Scientist: The target is the host attachment protein from Marinobacter.

Target sequence: MEKTWIVVADSAHARILATTQRNNVLAEITSLEHEDSRLKEQELVTDKPGRTNDRMGQAQHPMEEPDYRAQEQKAFASNIVETLEEGRQQGRFDHLALVAAPDFLGLLRQSLSKPLSRMVSESVDKNLVDKDEETIRRQVFH

Starting minibinder sequence: MKERTVYVAKSLEQLEVLFDEMIEILKGEERRGYILKYLKVKLEYENPDGKPKFTLEVDTEFEEKQ

A model of the two together, with the target as the first chain:
């Protein structure tokens, strides 16, 4: 019996849904939330706006802030991939579908191991995190 | 290692998927060399507004095989 896992994600939330071969009904088996994505910006920058408004002199050495959001998105994608790798090693799915908006979908694909990448049979470049299971099923399987 | 998992299903068909997943998790841990020491499954059903809701709680304890 072939089993499919569907990952529906954005940069802050991920849902993993599973189906059987019978009625192709999706059921949510786990979810992940990237709590670090809410890093308290105010605690770090309250007394120093990211840049002075003096663009004349200080624009010659602008302050470079780390791309915190990109780093957090990559970390979350890695957490999702760790969950998928555990499921792969447990033999819990034979096929993988990825559902995410284009930017995060690309990040997920880059984060997959080669064994996981070979299991991807379907991709949908939409953010469907807030959709019900039937809507997701129709988007992934027609 | 102790784990507690809670699933929600809105139909018998979704519940069937969730039971299959529970069994596949148990099989997967056995293949990874773990020994099942404890399993408790609690299933609750309610239909307060004509909208079925199953809540499946699964408590497991595994011990690593040396």
């Amino acid at each position: 019996m072939e089993k499919t896992w569907i990952v529906v994600a954005d940069s802050a939330h991920a849902r993993i849904l599973a189906t059987t071969q019978r009625n192709n009904v999706l059921a949510e088996i786990t979810s992940l939330e990237h709590e670090d994505s809410r890093l308290k910006e105010q605690e770090l920058v309250t007394d120093k706006p990211g840049r002075t408004n003096d663009r004349m002199g200080q624009a010659q050495h602008p302050m470079e802030e780390p791309d915190y959001r990109a780093q957090e998105q990559k970390a979350f994608a890695s957490n999702i991939v760790e969950t998928l790798e555990e499921g792969r090693q447990q033999g819990r799915f034979d096929h993988l579908a990825l559902v995410a908006a284009p930017d995060f979908l690309g990040l997920l694909r880059q984060s997959l191991s080669k064994p996981l990448s070979r299991m991807v049979s379907e991709s949908v470049d939409k953010n469907l995190v807030d959709k019900d299971e039937e809507t997701i099923r129709r988007q992934v399987f027609h | 290692m102790k784990e507690r998992t809670v699933y929600v299903a809105k139909s018998l068909e979704q519940l069937e998927v969730l039971f299959d997943e529970m069994i596949e998790i148990l099989k997967g841990e056995e293949r990874r060399g773990y020994i099942l020491k404890y399993l408790k499954v609690k299933l609750e059903y309610e239909n307060p507004d004509g909208k079925p809701k199953f809540t499946l709680e699964v408590d497991t304890e595994f011990e690593e095989k040396q």

Colleague: The structures and binding effects discussed here, however plausible, are computed predictions and not measurements.

Scientist: The first variant combines V17I and E29I in the binder's first helix. V17 rests against target A18 and A27, while E29 hydrogen-bonds to target Q90. What happens?

Colleague: The pair is predicted to be beneficial and becomes the current lead. I17 keeps valine's partners and also reaches target N23 and V25. Binder I29 finds no steady partner, and binder R31 loses its hydrogen bond to the target Q90 backbone. Isoleucine's extra carbon may improve packing enough to outweigh those losses, though neither substitution is tested alone.

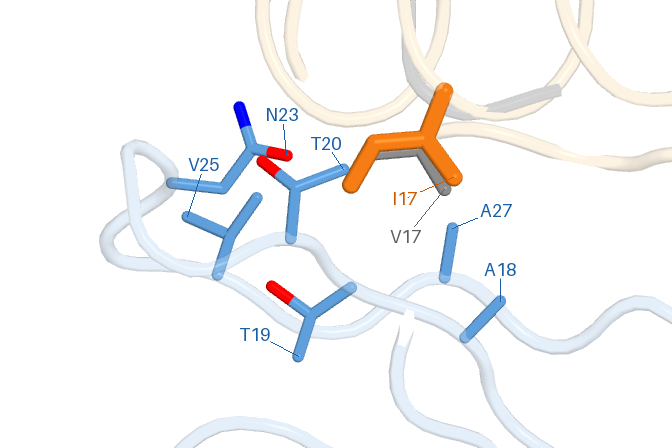
V17I near target A18, N23, V25 and A27, with the old side chain gray, the new one orange and target residues blue. The close-ups each come from a single predicted structure, whose polar contacts are dashed; the description keeps to bonds found in a majority of the models.

Scientist: What about Y7F with Q14L? Y7, on the binder's first strand, lies against target I29. Q14, in the helix, touches target V25 and A27 and hydrogen-bonds to the L26 backbone.

Colleague: Predicted affinity falls sharply, and the binder cannot be placed reliably. Leucine has no side-chain amide to bond with the target backbone, which is a plausible cause, but removing the tyrosine hydroxyl could also contribute.

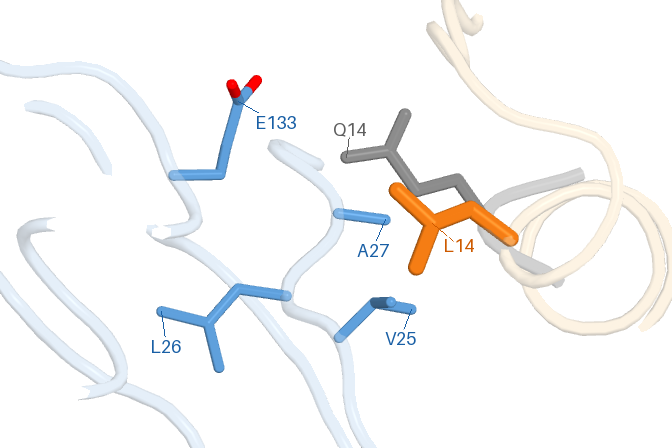
Q14L, overlaid on the earlier design's pose, beside target V25, L26, A27 and E133.

Scientist: In the current lead, helix residue E24 only grazes target K3 and R92. How does E24S fare?

Colleague: It is predicted to be neutral, so E24 stays. Serine just brushes target K3. The glutamate apparently contributes little in this design, despite the positive charges nearby.

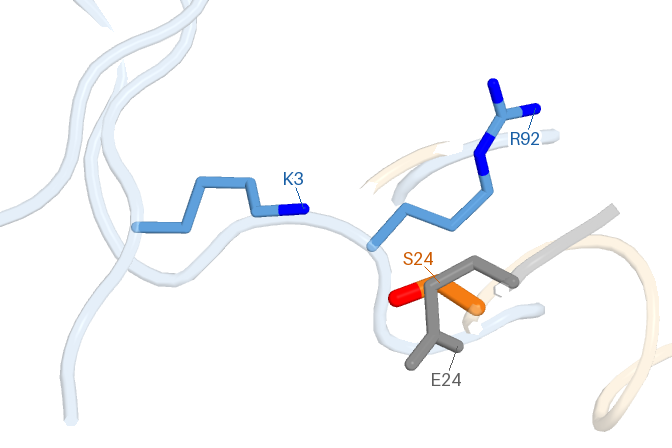
E24S with target K3 and R92.

Scientist: Binder L18 sits in the helix against target A27 and I29. What does L18F do?

Colleague: It is predicted to diminish binding and is not kept. Phenylalanine retains those partners and adds target E28, while binder R31 regains its bond to the target Q90 backbone. The contacts don't explain the decline, though a rigid ring may fit this strand less comfortably than leucine.

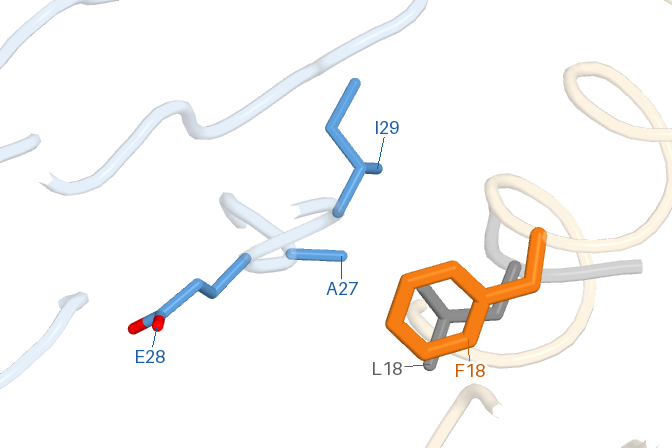
L18F beside target A27, E28 and I29.

Scientist: Take Q14Y with E24Y, replacing the glutamine that bonds to the target L26 backbone and the glutamate that skims target K3 and R92.

Colleague: That variant is far inferior by the score, and no trustworthy binding arrangement emerges. Tyrosine probably cannot put its hydroxyl where glutamine holds its amide, although the ring at position 24 may share the blame.

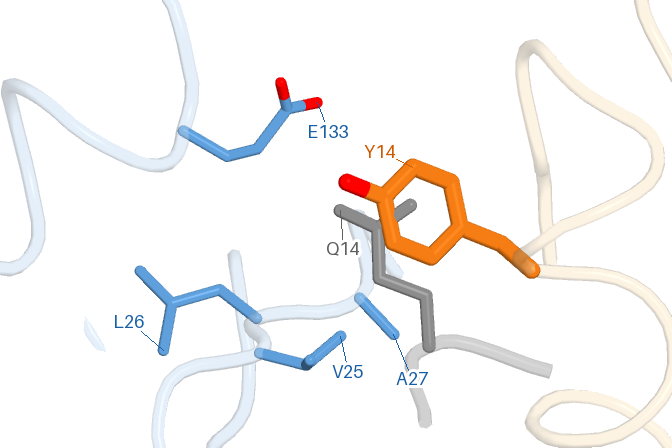
Q14Y near target V25, L26, A27 and E133.

Scientist: Midway along the helix, binder E21 touches target I29 and forms a salt bridge with target R92. What comes of E21D?

Colleague: It is predicted to stabilize the complex, so D21 joins the current lead. Aspartate preserves both interactions. Binder E24 now settles against target K3 and R92, and binder R31 bonds to the target Q90 backbone again. This substitution stands alone, so it earns the credit. Carrying the same charge on a shorter side chain may let the helix sit more snugly, with less flexibility to give up on binding.

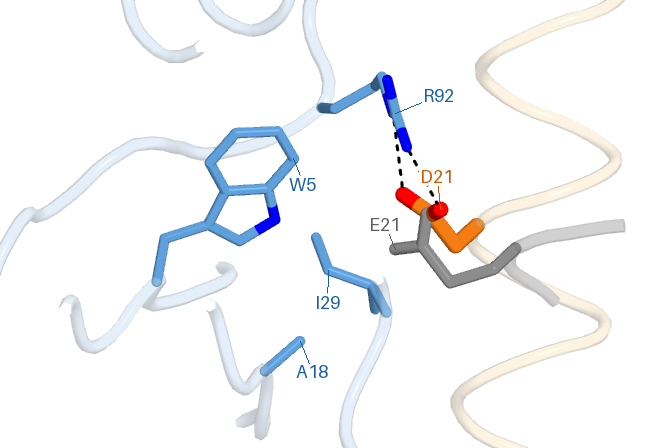
E21D among target W5, A18, I29 and R92.

Scientist: On the binder's first strand, E3 brushes target Q90, Y7 leans on target I29, and V8 has no consistent partner. What of E3Q, Y7I and V8K together?

Colleague: They are predicted to be strongly deleterious, leaving no dependable model of the complex. Losing the aromatic ring may remove useful packing, or lysine may disturb the binder's own fold. These possibilities can't be separated here.

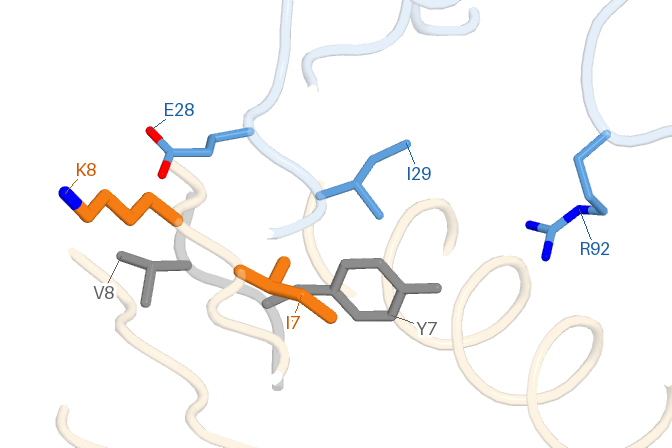
Y7I and V8K with target E28, I29 and R92.

Scientist: And Q14R alone? The glutamine still lies against target V25 and A27 and bonds to the L26 backbone.

Colleague: Predicted affinity drops steeply, and the binder's placement becomes uncertain. Arginine can donate hydrogen bonds, but it is longer and charged. Taken with the leucine and tyrosine variants, this suggests that the site depends on glutamine's particular reach and neutral amide.

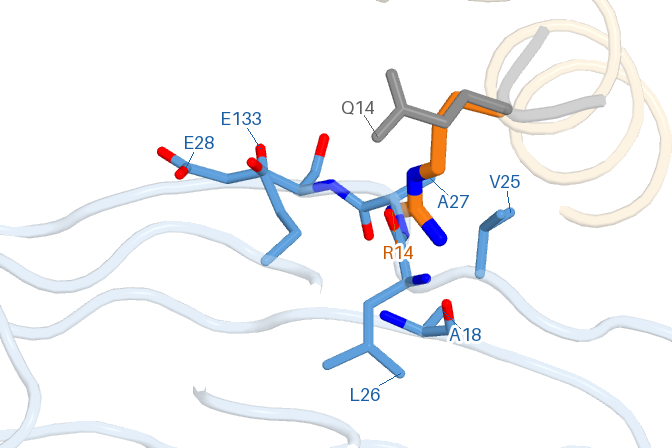
Q14R, superimposed on the earlier design's pose, near target V25, L26, A27 and E133.

Scientist: Next are E13D and I17M in the helix. E13 touches target V25, and I17 nestles among target A18, N23, V25 and A27.

Colleague: The combination is predicted to destabilize the complex severely, with no pose reliable enough to read contacts from. Aspartate may fall short of target V25, and flexible methionine may fill the patch less well than branched isoleucine. The current lead stands.

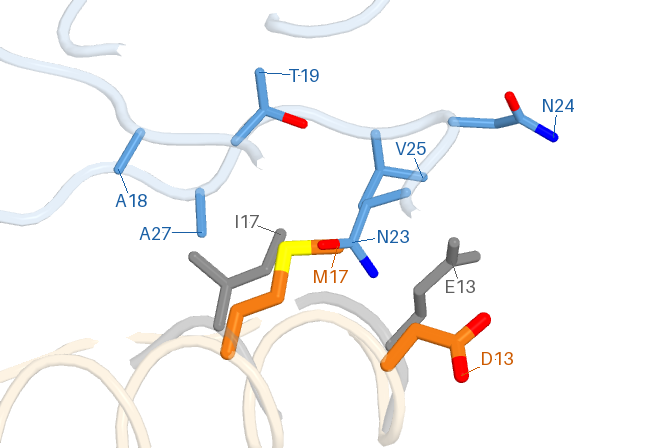
I17M and E13D, laid over the earlier design's pose, with target A18, N23, V25 and A27.

Scientist: Suppose that same isoleucine changes through I17L, alongside L18Y at the leucine touching target A27 and I29?

Colleague: This is inferior by the score. L17 shifts to target T19, T20, V25, L26 and A27. Y18 keeps leucine's partners and adds target E28, hydrogen-bonding to its backbone. However, binder Y7 and D21 both lose their packing against target I29, so the new contacts may come at the expense of the surrounding fit.

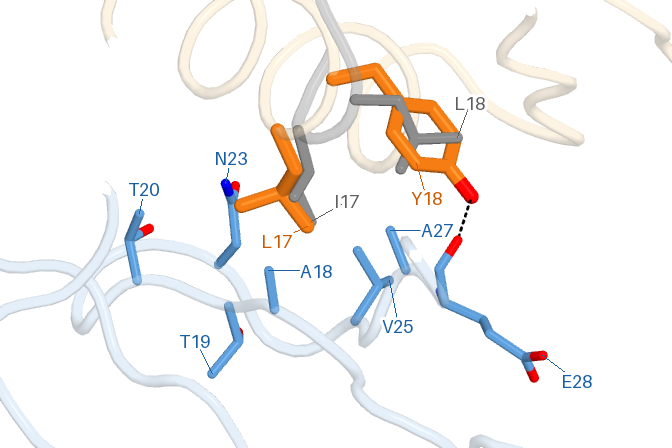
I17L and L18Y beside target A18, T19, T20, V25, A27 and E28.

Scientist: Farther along the helix come E24Q, I25T and R32Q. E24 now contacts target K3 and R92, with a salt bridge to K3. I25 rests on target R92, and R32 on target Q90. What is the result?

Colleague: Predicted affinity rises, and all three enter the current lead. T25 stays against target R92 and adds a hydrogen bond to it. Q24 touches target K3 without the salt bridge, Q32 only skims target Q89 and Q90, and binder I17 loses target N23. Threonine's hydroxyl suits an arginine neighbor and may explain the gain, but its effect isn't isolated.

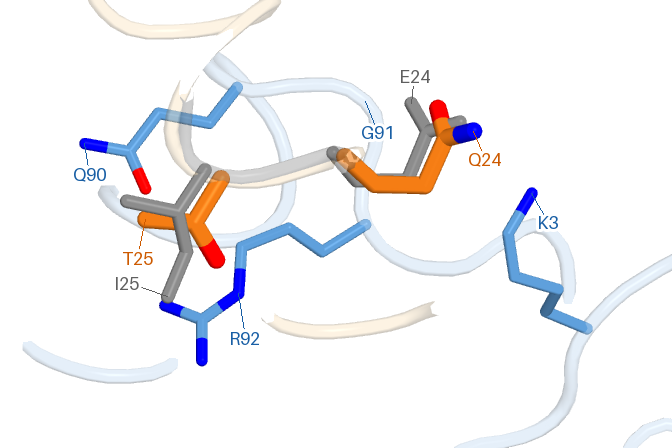
E24Q and I25T near target K3, Q90, G91 and R92.

Scientist: Helix residue D20 hardly reaches target K3, while Q24 lies against it. How do D20I and Q24S compare?

Colleague: Together they are predicted to boost binding, and both are carried forward. I20 packs against target K3 and T20, and S24 against target R92. Target N23 gains a hydrogen bond from binder E16 and renewed contact with binder I17, although binder Q14 slips off target V25. Isoleucine plausibly covers the nonpolar parts of the lysine and threonine. Serine at 24 is neutral in the earlier comparison, which points tentatively to I20.

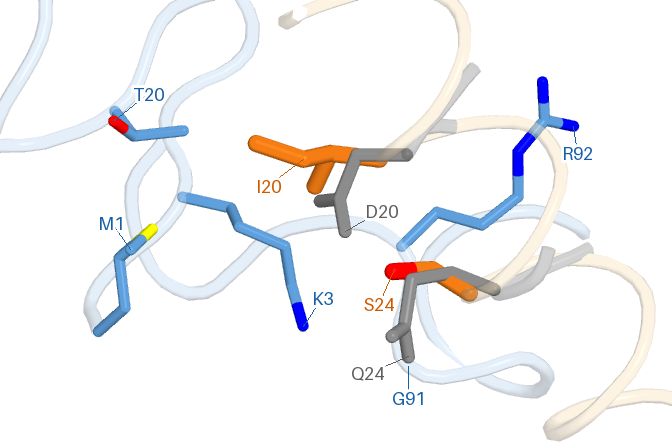
Q24S and D20I with target M1, K3, T20 and R92.

Scientist: What about L18I and I20M? L18 spans target A27 and I29, and I20 spans target K3 and T20.

Colleague: They are predicted to be deleterious. I18 retains only target A27, M20 retains only target T20, and binder E16 loses its bond to target N23. Both replacements are still hydrophobic, so side-chain shape seems to matter as well.

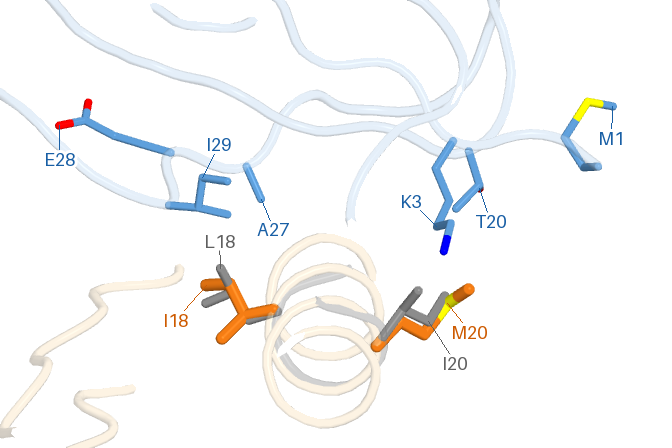
L18I and I20M near target K3, T20, A27 and I29.

Scientist: Consider I20V, S24V and I29A. In the current lead, I20 meets target K3 and T20, S24 meets target R92, and the binder's I29 now rests on target Q90.

Colleague: Predicted affinity falls. V20 merely grazes target K3, and A29 has no lasting contact. V24 touches target K3 and R92, and binder Q14 recovers target V25, but binder E16 and I17 both let go of target N23. Trimming the isoleucines probably costs more packing than the valine at 24 supplies.

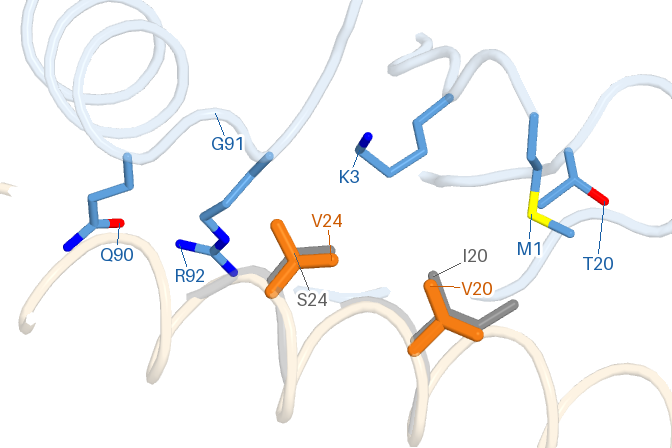
S24V and I20V beside target K3, T20, Q90 and R92.

Scientist: K10, in the binder loop before the helix, forms a salt bridge with target E133. T25 touches and hydrogen-bonds to target R92. What happens with K10I and T25W?

Colleague: The variant is predicted to destabilize the complex and is set aside. I10 has no steady partner, and W25 lies against target R92 without the hydrogen bond. Each substitution removes a polar interaction, and either loss could account for the result.

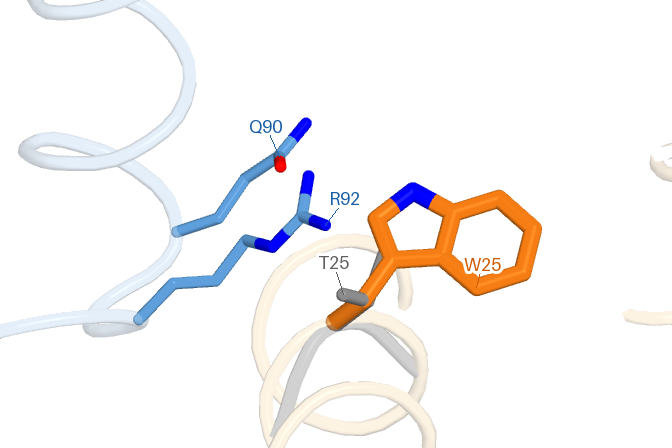
T25W with target Q90 and R92.

Scientist: How about I17S with D21Q? I17 now contacts target A18, T19, N23, V25 and A27, while D21 touches target I29 and pairs with the charge of target R92.

Colleague: They are predicted to diminish binding greatly. S17 hydrogen-bonds to target N23, as does the backbone of binder E13. Q21 packs against target W5, A18 and I29 and hydrogen-bonds to W5 and R92, including the R92 backbone. These new bonds apparently cannot make up for losing isoleucine's packing and the salt bridge together.

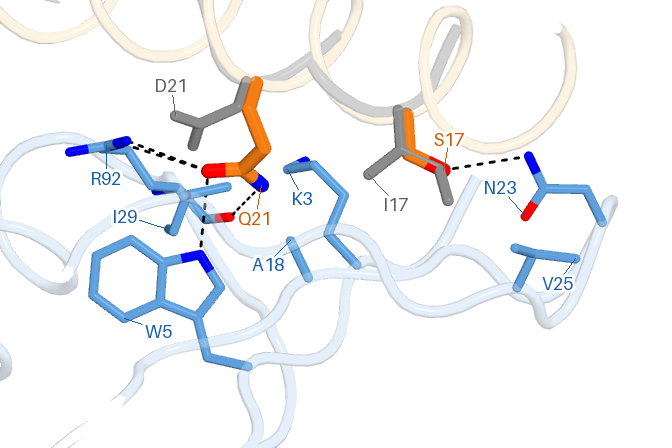
I17S and D21Q among target W5, A18, N23, V25, I29 and R92.

Scientist: And E13V, D21F and T25S? E13 rests on target V25, D21 touches target I29, and both D21 and T25 engage target R92.

Colleague: By the score, this is much inferior. V13 and S25 preserve their predecessors' contacts, but F21 turns to target K3, W5, A18, T19 and T20. Binder S24 and Q32 gain packing, while binder E16, I17 and I20 lose target N23, T19 and K3, respectively. The likeliest explanation is the missing salt bridge, with a bulky ring unsettling its neighbors.

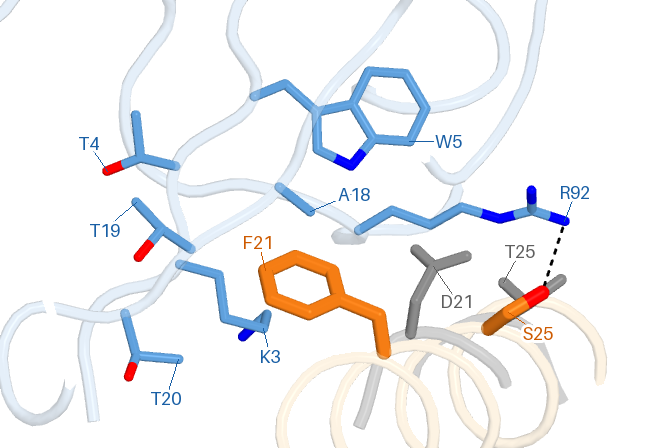
D21F and T25S near target K3, W5, A18, T19, T20 and R92.

Scientist: What if D21A and T25I replace those same partners of target R92, the salt-bridging aspartate and the hydrogen-bonding threonine?

Colleague: There is a large fall in predicted affinity. A21 scarcely reaches target I29, I25 only packs against target R92, and binder E16 and I17 lose target N23. Earlier leads accommodate isoleucine at 25, so losing the acid at 21 is probably the heavier cost.

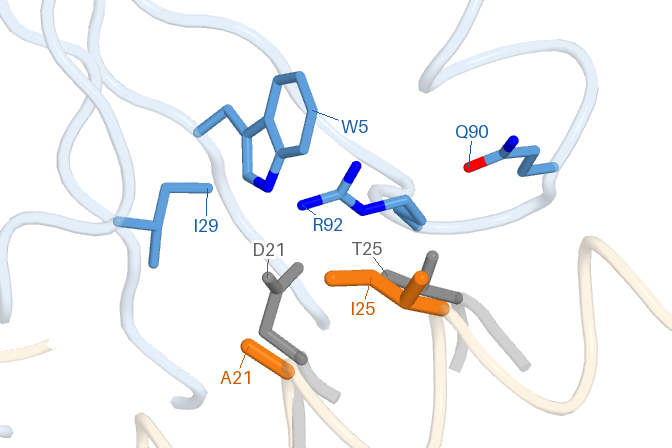
T25I and D21A with target W5, I29, Q90 and R92.

Scientist: Which design is best overall?

Colleague: The lead that emerges from D20I and Q24S, which is far superior to the start by the score and has a confidently predicted interface. Relative to the start, it carries V17I, D20I, E21D, E24S, I25T, E29I and R32Q.

Final sequence: MKERTVYVAKSLEQLEILFIDMISTLKGIERQGYILKYLKVKLEYENPDGKPKFTLEVDTEFEEKQ

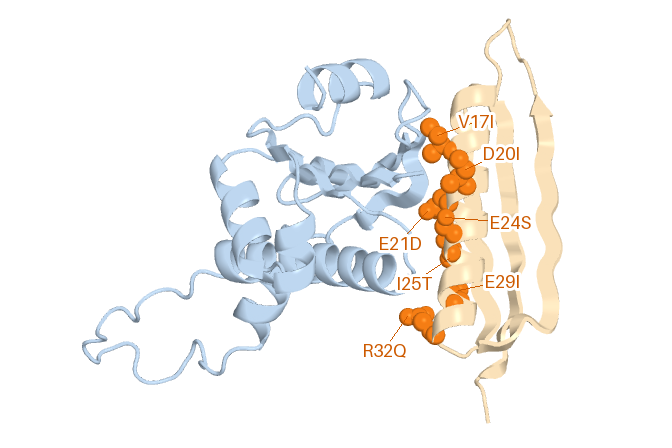
The whole final complex, with the target pale blue, the binder pale orange and side chains that differ from the start as orange spheres.

Scientist: So what does this target want from a binder?

Colleague: The predictions favor a helix that lays well-fitted aliphatic side chains against the target's strands and adjoining loop. That means isoleucine at 17 for the patch around target A18, V25 and A27, leucine at 18 for target A27 and I29, and isoleucine at 20 for target K3 and T20.

Around that packing, they favor precisely placed polar groups: glutamine at 14 for the target L26 backbone, and a short acid at 21 with threonine at 25 for target R92. Binder Y7 against target I29 and binder K10 paired with target E133 look worth keeping, while position 24 is more forgiving. The evidence is cleanest at 14, 18 and 21, where single substitutions change the outcome.

The predictions disfavor replacing Q14, putting an aromatic ring at 18, and combinations that remove the charge at 21 or swap out the isoleucines at 17 and 20. Extra contacts alone are a poor guide, since several variants gain them while predicted affinity falls.